# Nanobody edits at the β-sheet face of HPr

The nanobody covers a patch of β-sheet and adjoining loops on the phosphocarrier protein HPr from Vibrio breoganii. Aromatic and small side chains lie together on this surface, with charged residues nearby. The structures and binding effects described here are inferred by computation, and none is an experimental observation.

Target sequence: MKKFQDVVIGDANGLHTRPAAKLAKKASEFKSDITLFYRDGSANAKNLKDIVDLRVQGNATVALSAEGPDSEQALTDLRDLLKEA

Starting nanobody sequence: QVQLVESGGGLVRPGGSLRLSCAASGSISRFSAMGWYRQAPGKQRELVARIFGRDITQYADSVKGRFTISRDNAKNAVYLQMNSLKPEDTAVYYCNARRFGPDDLDYWGQGTQVTVSS

The predicted pose of the binder on its target:
């Protein structure tokens, strides 16, 4: 099952290494394929380097997609994580 | 600035098909997503379909299996194939191009009317 969620990043400094690592660790707990979209790029949300390379700025909007058996719970948890300052 | 121009709307009977086109004045590869929204009288505008990059697609539940979004980078255009149309699909359909980022750019076309009626 494929699900989507637009999320405003809560961290004022964006998805730098520490919040990117938290995202990747949490995303890796799910079976779903999870993709993060920002500007004209995308990242595998389970891959720290891919996330950091997007250079997501603070207070920016991103989109998440999750495809798999746990996609709804994955997006719920990841949305809540990304909203945390 | 980017201009979006929709075409292909019209009147069709239930069960019919239409194909909407959205031509962009700028490169569509620069956007995070392109898509189609619709607004029926007395209702809020709702997402119909979005395409991220080349092949990741999102659909409203009400149109899954009936509508298909696609893009053609060579023609700088996005399409919505609408099959098995129902009266509840009647709305103005808007093309949208969104770039997530600090500016959070959000461009809209003027809309094209789709009417599904006996």
């Amino acid at each position: 099952m494929k699900k989507f969620q637009d999320v405003v990043i809560g961290d004022a400094n964006g998805l730098h290494t520490r919040p990117a690592a938290k995202l990747a660790k949490k995303a890796s707990e799910f079976k779903s394929d999870i993709t993060l979209f920002y500007r004209d790029g995308s990242a595998n949300a389970k891959n720290l380097k891919d996330i950091v390379d997007l250079r997501v700025q603070g207070n920016a909007t991103v989109a998440l997609s999750a495809e798999g058996p746990d996609s709804e719970q994955a997006l719920t948890d990841l949305r809540d994580l990304l909203k945390e300052a | 600035q980017v201009q979006l121009v929709e075409s292909g709307g019209g009147l069709v009977r239930p069960g019919g098909s239409l194909r909407l086109s959205c031509a962009a004045s700028g490169s569509i590869s620069r956007f995070s997503a392109m898509g189609w929204y619709r607004q029926a009288p007395g209702k809020q505008r709702e997402l119909v379909a979005r395409i991220f990059g080349r092949d990741i697609t999102q659909y409203a539940d009400s149109v899954k299996g009936r509508f298909t979004i696609s893009r053609d980078n060579a023609k700088n255009a996005v399409y919505l194939q609408m099959n098995s149309l129902k009266p509840e699909d009647t709305a103005v359909y808007y093309c949208n191009a969104r770039r997530f980022g600090p500016d959070d750019l959000d461009y809209w076309g003027q809309g094209t009317q789709v009417t599904v009626s006996s």

Residues are numbered sequentially along each chain, without an antibody numbering scheme. At the start, the binder's CDR2 lies against target F4, F37 and A63, its CDR1 hydrogen-bonds to the backbone of target R39, and its CDR3 reaches both sheet and loops. Every edit is in the binder, and each mutant is compared with the parent, meaning the best design so far.

1. M34L changes a CDR1 methionine that has no stable contact with HPr. The edit is predicted to strengthen binding, and the mutant becomes the parent. Leucine makes no stable contact either, so the interface does not explain the gain. An effect on the nanobody's internal packing is one possibility.

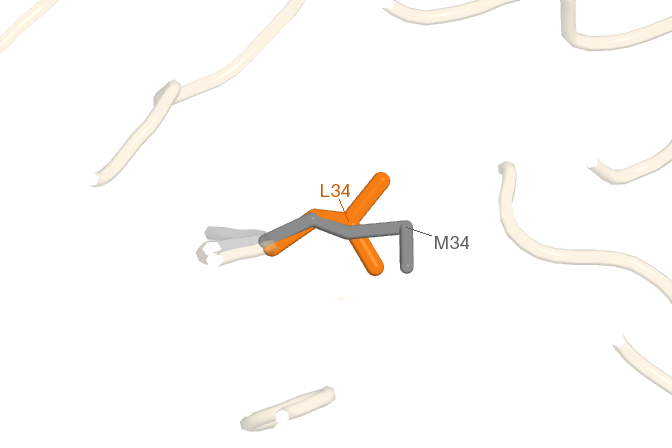
M34L is shown with the old side chain gray and the new one orange; target residues, blue in other close-ups, are too distant to be drawn. The close-ups each come from a single predicted structure, whose polar contacts are dashed; the text follows the consensus of the predictions, so the two can differ.

2. P102A replaces a CDR3 proline that rests against target Q57. Predicted binding is essentially unchanged, and the parent is kept. Alanine only grazes target Y38 and Q57, while binder R99 gains a salt bridge to target D40. The proline ring appears dispensable, although the new bridge may be offsetting some lost packing.

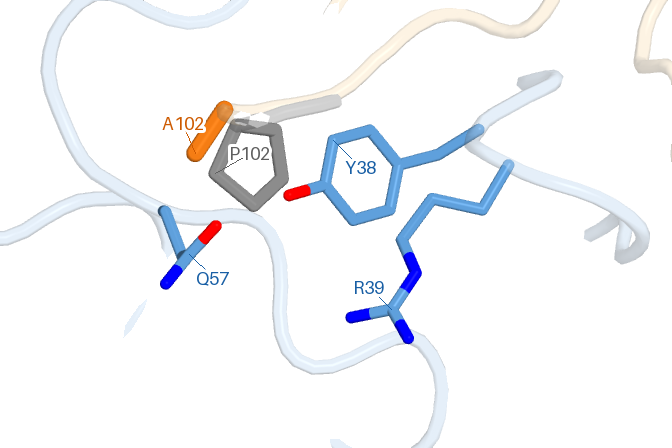
P102A is shown with target Y38, R39 and Q57.

3. F100Q puts a polar amide in place of a CDR3 phenylalanine that lies on target T61 and A63 and shares a backbone hydrogen bond with target R39. The modelled interface deteriorates sharply, and the edit is dropped. No reliable bound arrangement emerges. The ring probably covers the small side chains of the sheet and steadies the backbone pairing in a way glutamine cannot.

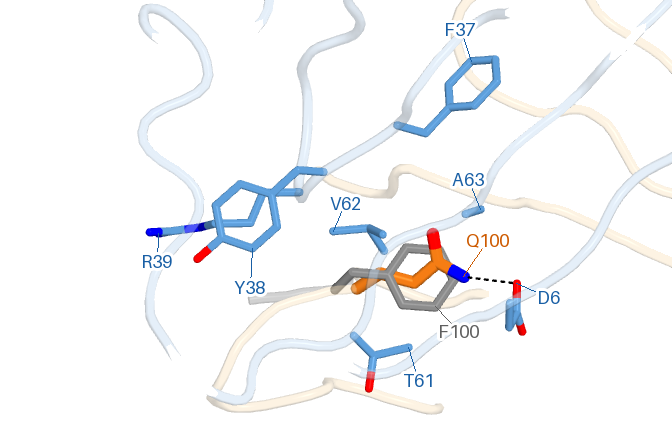
F100Q is shown among target residues including Y38, R39, T61 and A63.

4. R99G removes a CDR3 side chain that lies along target R39 despite their shared positive charge. The predicted effect is strongly negative, so the parent stands. The mutant cannot be placed on HPr with any certainty. Relief of charge repulsion is presumably outweighed by lost packing and by the flexibility that glycine introduces next to binder F100.

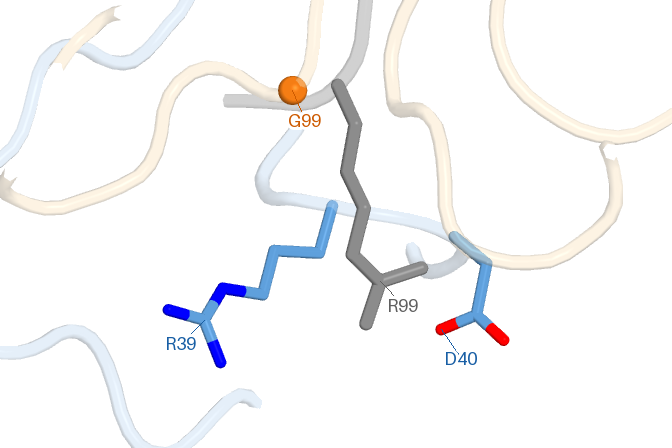
R99G is shown with target R39 and D40.

5. R98G removes the neighbouring CDR3 arginine, which only brushes target T61. This edit is predicted to weaken binding greatly and is not retained. The complex has no well-defined geometry, a result that so slight a contact does not explain. The arginine may support the shape of CDR3, or glycine may make the loop too mobile.

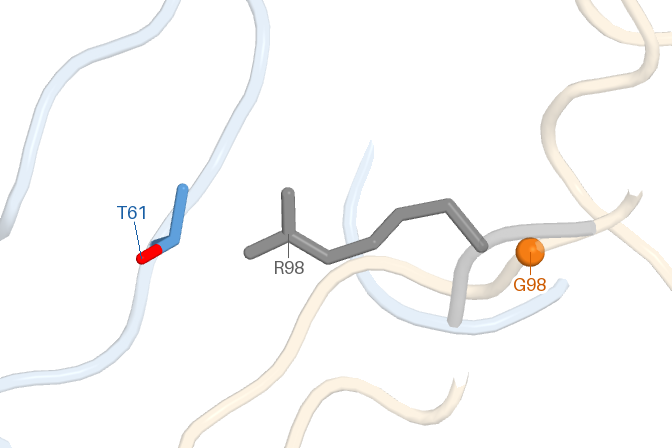
R98G is shown with target T61.

6. G101F adds an aromatic ring at a CDR3 glycine in marginal contact with target Y38, R39 and T61. The modelled interface deteriorates severely, leaving the parent in place. There is no dependable model of the new contacts. A large ring may not fit where the loop passes the target, or may distort the backbone beside binder F100.

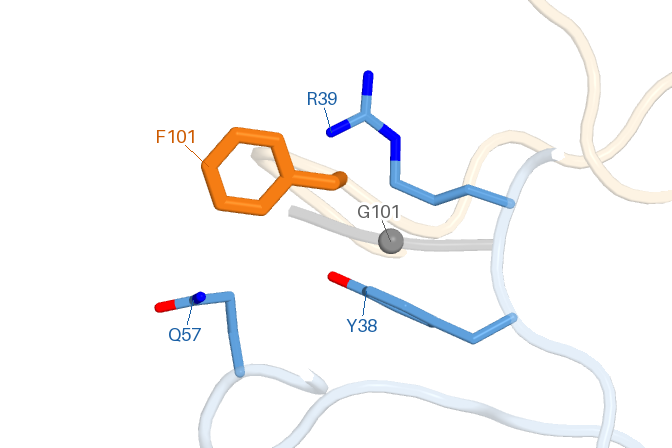
G101F is shown with target Y38, R39 and Q57.

7. I56L moves the branch point of a CDR2 side chain that sits against target F4 and F37. The predicted effect is negative, and isoleucine stays. Leucine keeps both aromatic partners and also reaches target K2, while binder R99 gains a salt bridge to target D40. These additions do not account for the decline, which may reflect a preference for branching at the β-carbon, next to the backbone.

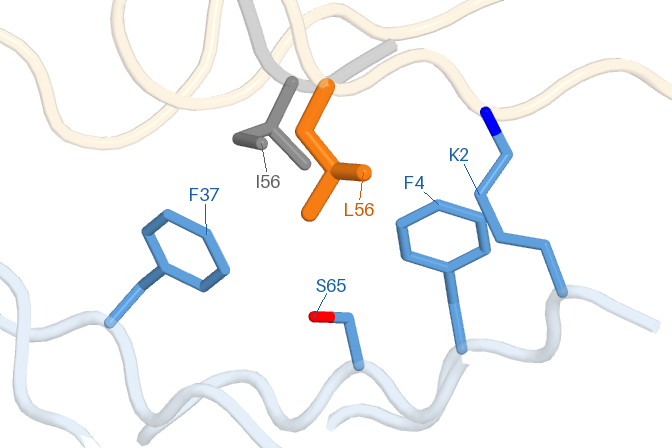
I56L is shown with target K2, F4, F37 and S65.

8. R30H alters a CDR1 arginine at the fringe of target R39 and D40. The predicted effect is neutral, and the parent is unchanged. Histidine is just as peripheral, although binder F100 picks up contact with target Y38. The long, charged side chain seems to contribute little here.

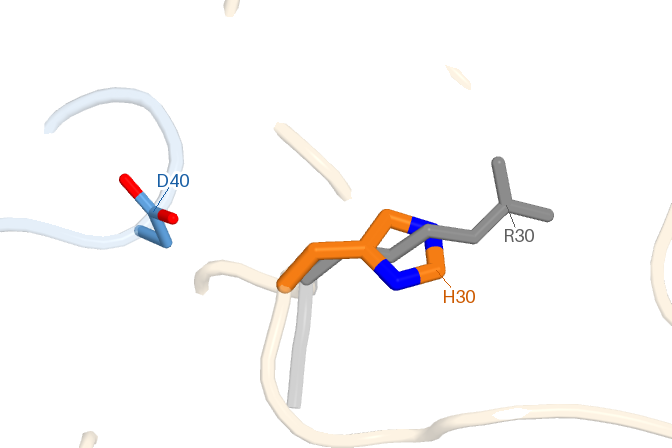
R30H is shown with target D40.

9. R99Y+P102A+D106N combines edits in CDR3, where R99 lies along target R39, P102 meets target Q57 and D106 has no lasting target contact. The modelled interface is about as favorable as before, and none of the edits is carried forward. Tyrosine and alanine keep their predecessors' partners, and asparagine stays out of contact. Binder F100 gains target Y38, while binder S32 loses its backbone-to-backbone hydrogen bond with target R39. Set beside R99G, this suggests that packing matters more than positive charge at position 99, though the edits could mask one another.

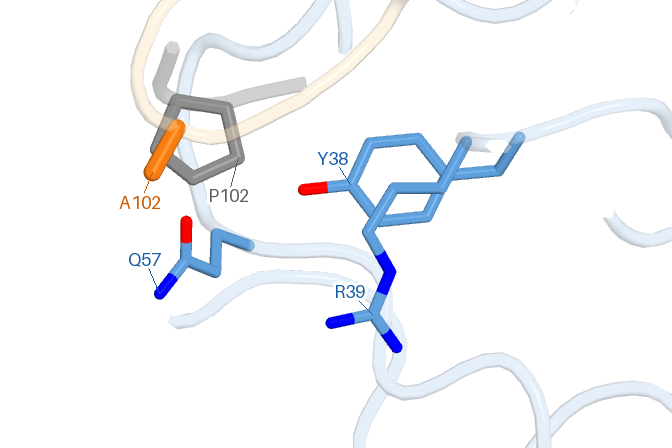
P102A from this mutant is shown with target Y38, R39 and Q57.

10. R30S+I56T+G101S places a small hydroxyl-bearing residue in each CDR. In the parent, R30 skims target R39 and D40, I56 rests on target F4 and F37, and G101 grazes target Y38, R39 and T61. Predicted binding hardly moves, so the parent remains. Threonine keeps both aromatic contacts, and the serines touch HPr only lightly. In this combination, position 101 accepts a small side chain, and the tolerance of threonine fits a preference for β-branching at position 56.

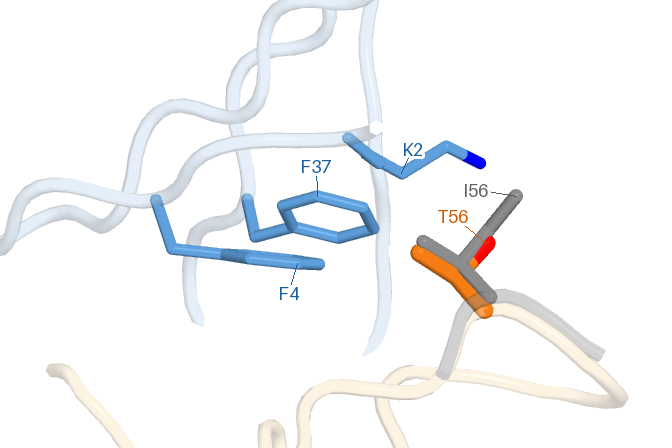
I56T from this mutant is shown with target K2, F4 and F37.

11. F52L+I56V+P102I changes nonpolar residues in CDR2 and CDR3. Binder F52 covers target F4, F37 and A63, I56 shares the two aromatic partners, and P102 meets target Q57. The modelled interface improves, and this mutant becomes the parent. Each new side chain keeps the same partners, while binder R99 gains a salt bridge to target D40 and binder F100 gains contact with target Y38. Smaller CDR2 residues may let the binder settle more comfortably on the sheet, but this mutant alone cannot assign credit.

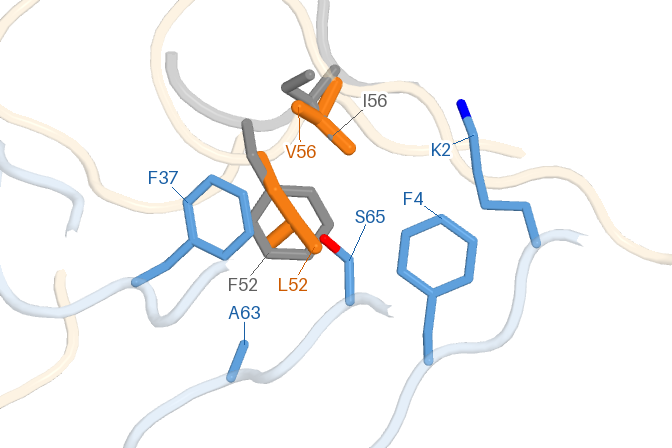
F52L and I56V are shown with target K2, F4, F37, A63 and S65.

12. F31Q+R50K+F100T spans all three CDRs. Binder F31 just reaches target R39, R50 forms a salt bridge with target D6, and F100 covers target Y38, T61 and A63 while pairing with the backbone of target R39. The combination is predicted to weaken binding substantially and is discarded. Glutamine meets target F37, D40 and G41, lysine lies on target F4 without the salt bridge, and threonine contacts target Y38, T61 and V62 and hydrogen-bonds to the R39 backbone. Binder S29 gains hydrogen bonds to target R39 and D40, but binder S32 loses one to R39. Binder V56 and R99 also lose their packing against target F37 and R39, respectively. The new contacts apparently cannot replace the old arrangement, although no single edit can be blamed.

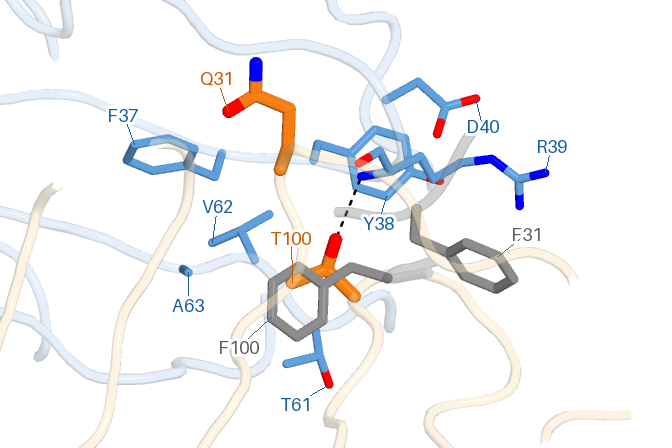
F100T and F31Q are shown with target residues including F37, Y38, R39, D40 and T61.

13. V56I+G101Y+I102L alters the valine on target F4 and F37, the glycine that skims target Y38, A60 and T61, and the isoleucine on target Q57. A large negative effect is predicted, and the parent is retained. The mutant adopts no trustworthy position on HPr. Tyrosine at position 101 is the likeliest cause, given the result for G101F, but its effect is not isolated here.

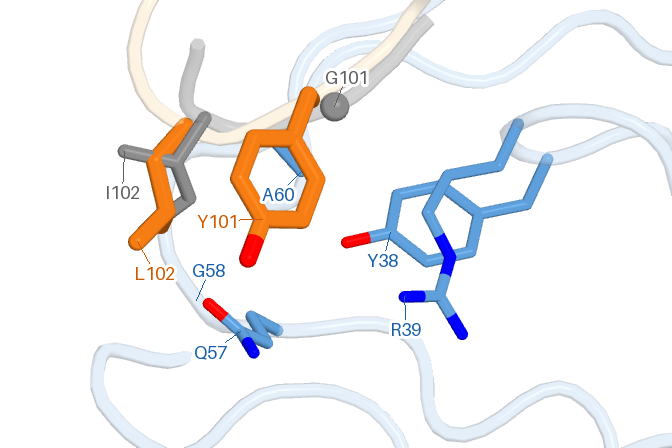
G101Y and I102L are shown with target Y38, R39, Q57, G58 and A60.

14. L52F restores the original phenylalanine in place of the leucine on target F4, F37 and A63. The reversal is predicted to weaken binding, so leucine stays. The ring reaches the same partners, while binder F100 trades contact with target Y38 for target D6. This single edit supports a contribution from leucine in mutant 11, perhaps because the bulkier ring shifts how CDR3 sits on the sheet.

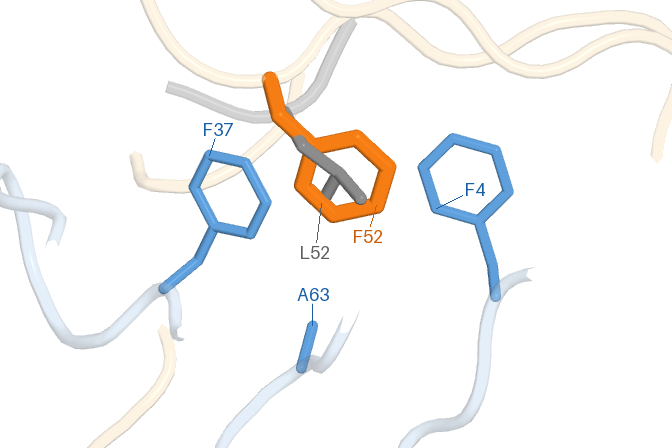
L52F is shown with target F4, F37 and A63.

15. S32E introduces a longer, acidic side chain at a CDR1 serine that hydrogen-bonds to the backbone of target R39 through both its own backbone and its hydroxyl. The modelled interface deteriorates markedly, and the edit is rejected. No clear binding geometry is found. Although glutamate could in principle pair with arginine, its side chain cannot donate serine's hydrogen bond and is probably too large for this close approach.

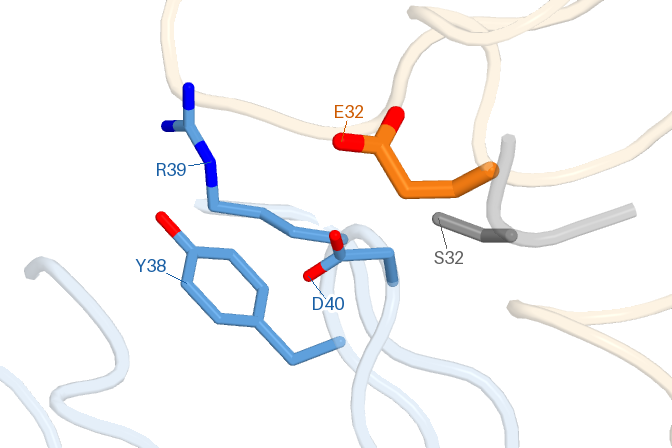
S32E is shown with target Y38, R39 and D40.

16. I102A trims the CDR3 isoleucine that leans on target Q57. The predicted effect is positive, and the mutant becomes the parent. Alanine keeps that contact, so the partners alone do not explain the gain. A methyl group may be enough beside this polar residue, with isoleucine adding unhelpful bulk. The neutral result in mutant 2 is compatible with this, since it compares alanine with proline in a different parent.

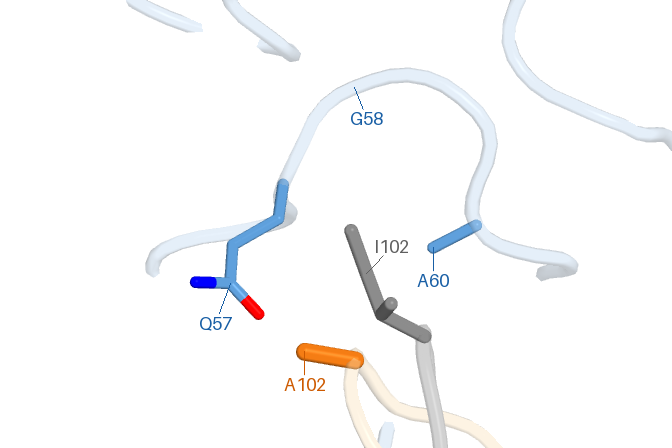
I102A is shown with target Q57, G58 and A60.

17. S29L enlarges a CDR1 serine in glancing contact with target D40. No appreciable change in binding is predicted, and the parent is kept. Leucine remains at the margin of the same aspartate, where it probably finds little nonpolar surface to cover.

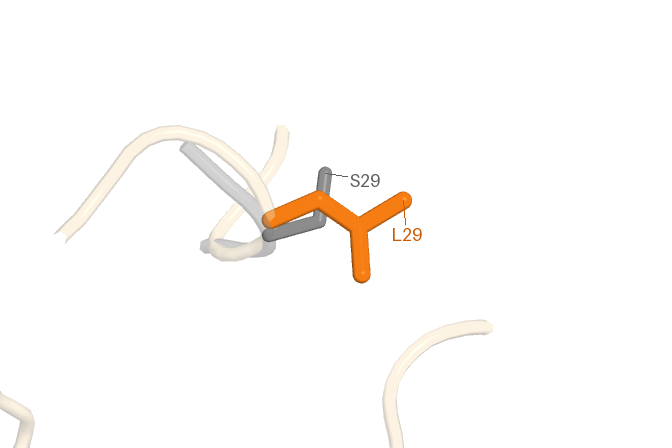
S29L is shown with no target residue near enough to be drawn.

The best design overall is mutant 16, which carries M34L+F52L+I56V+P102A relative to the start. It is predicted to bind far better than the starting nanobody, and its interface is modelled with confidence.

Final nanobody sequence: QVQLVESGGGLVRPGGSLRLSCAASGSISRFSALGWYRQAPGKQRELVARILGRDVTQYADSVKGRFTISRDNAKNAVYLQMNSLKPEDTAVYYCNARRFGADDLDYWGQGTQVTVSS

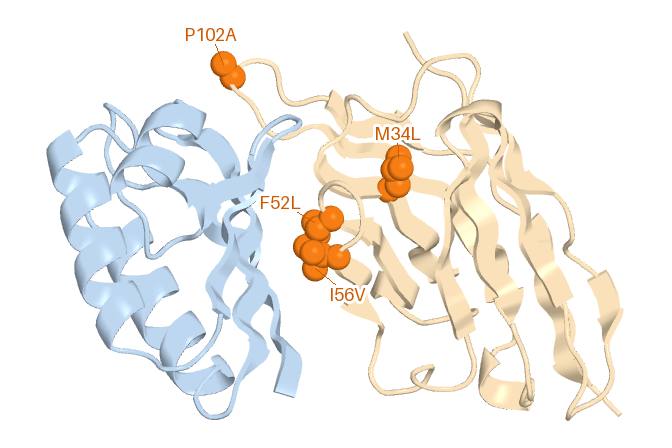
The final complex is shown with the target pale blue, the binder pale orange and the side chains that differ from the start as orange spheres.

On this face of HPr, the predictions favor moderately sized aliphatic residues against target F4 and F37: leucine over phenylalanine at binder position 52, and a β-branched residue such as valine at 56. Binder Q58 also lies on target F4, and binder R50 forms a salt bridge with target D6, though neither is tested alone. Away from the interface, leucine is favored over methionine at binder position 34.

Around target R39, the predictions favor preserving the backbone hydrogen bonds made by binder S32 and F100, with a small hydroxyl side chain at 32 and the ring at 100 covering target Y38, T61 and A63. Binder position 99 appears to need a side chain large enough to lie along target R39, and arginine can also pair with target D40. Small residues suit binder positions 101 and 102, while the peripheral positions 29 and 30 tolerate the substitutions tried. The predictions argue against glycine at binder positions 98 and 99, a polar replacement at 100, an aromatic ring at 101 and glutamate at 32.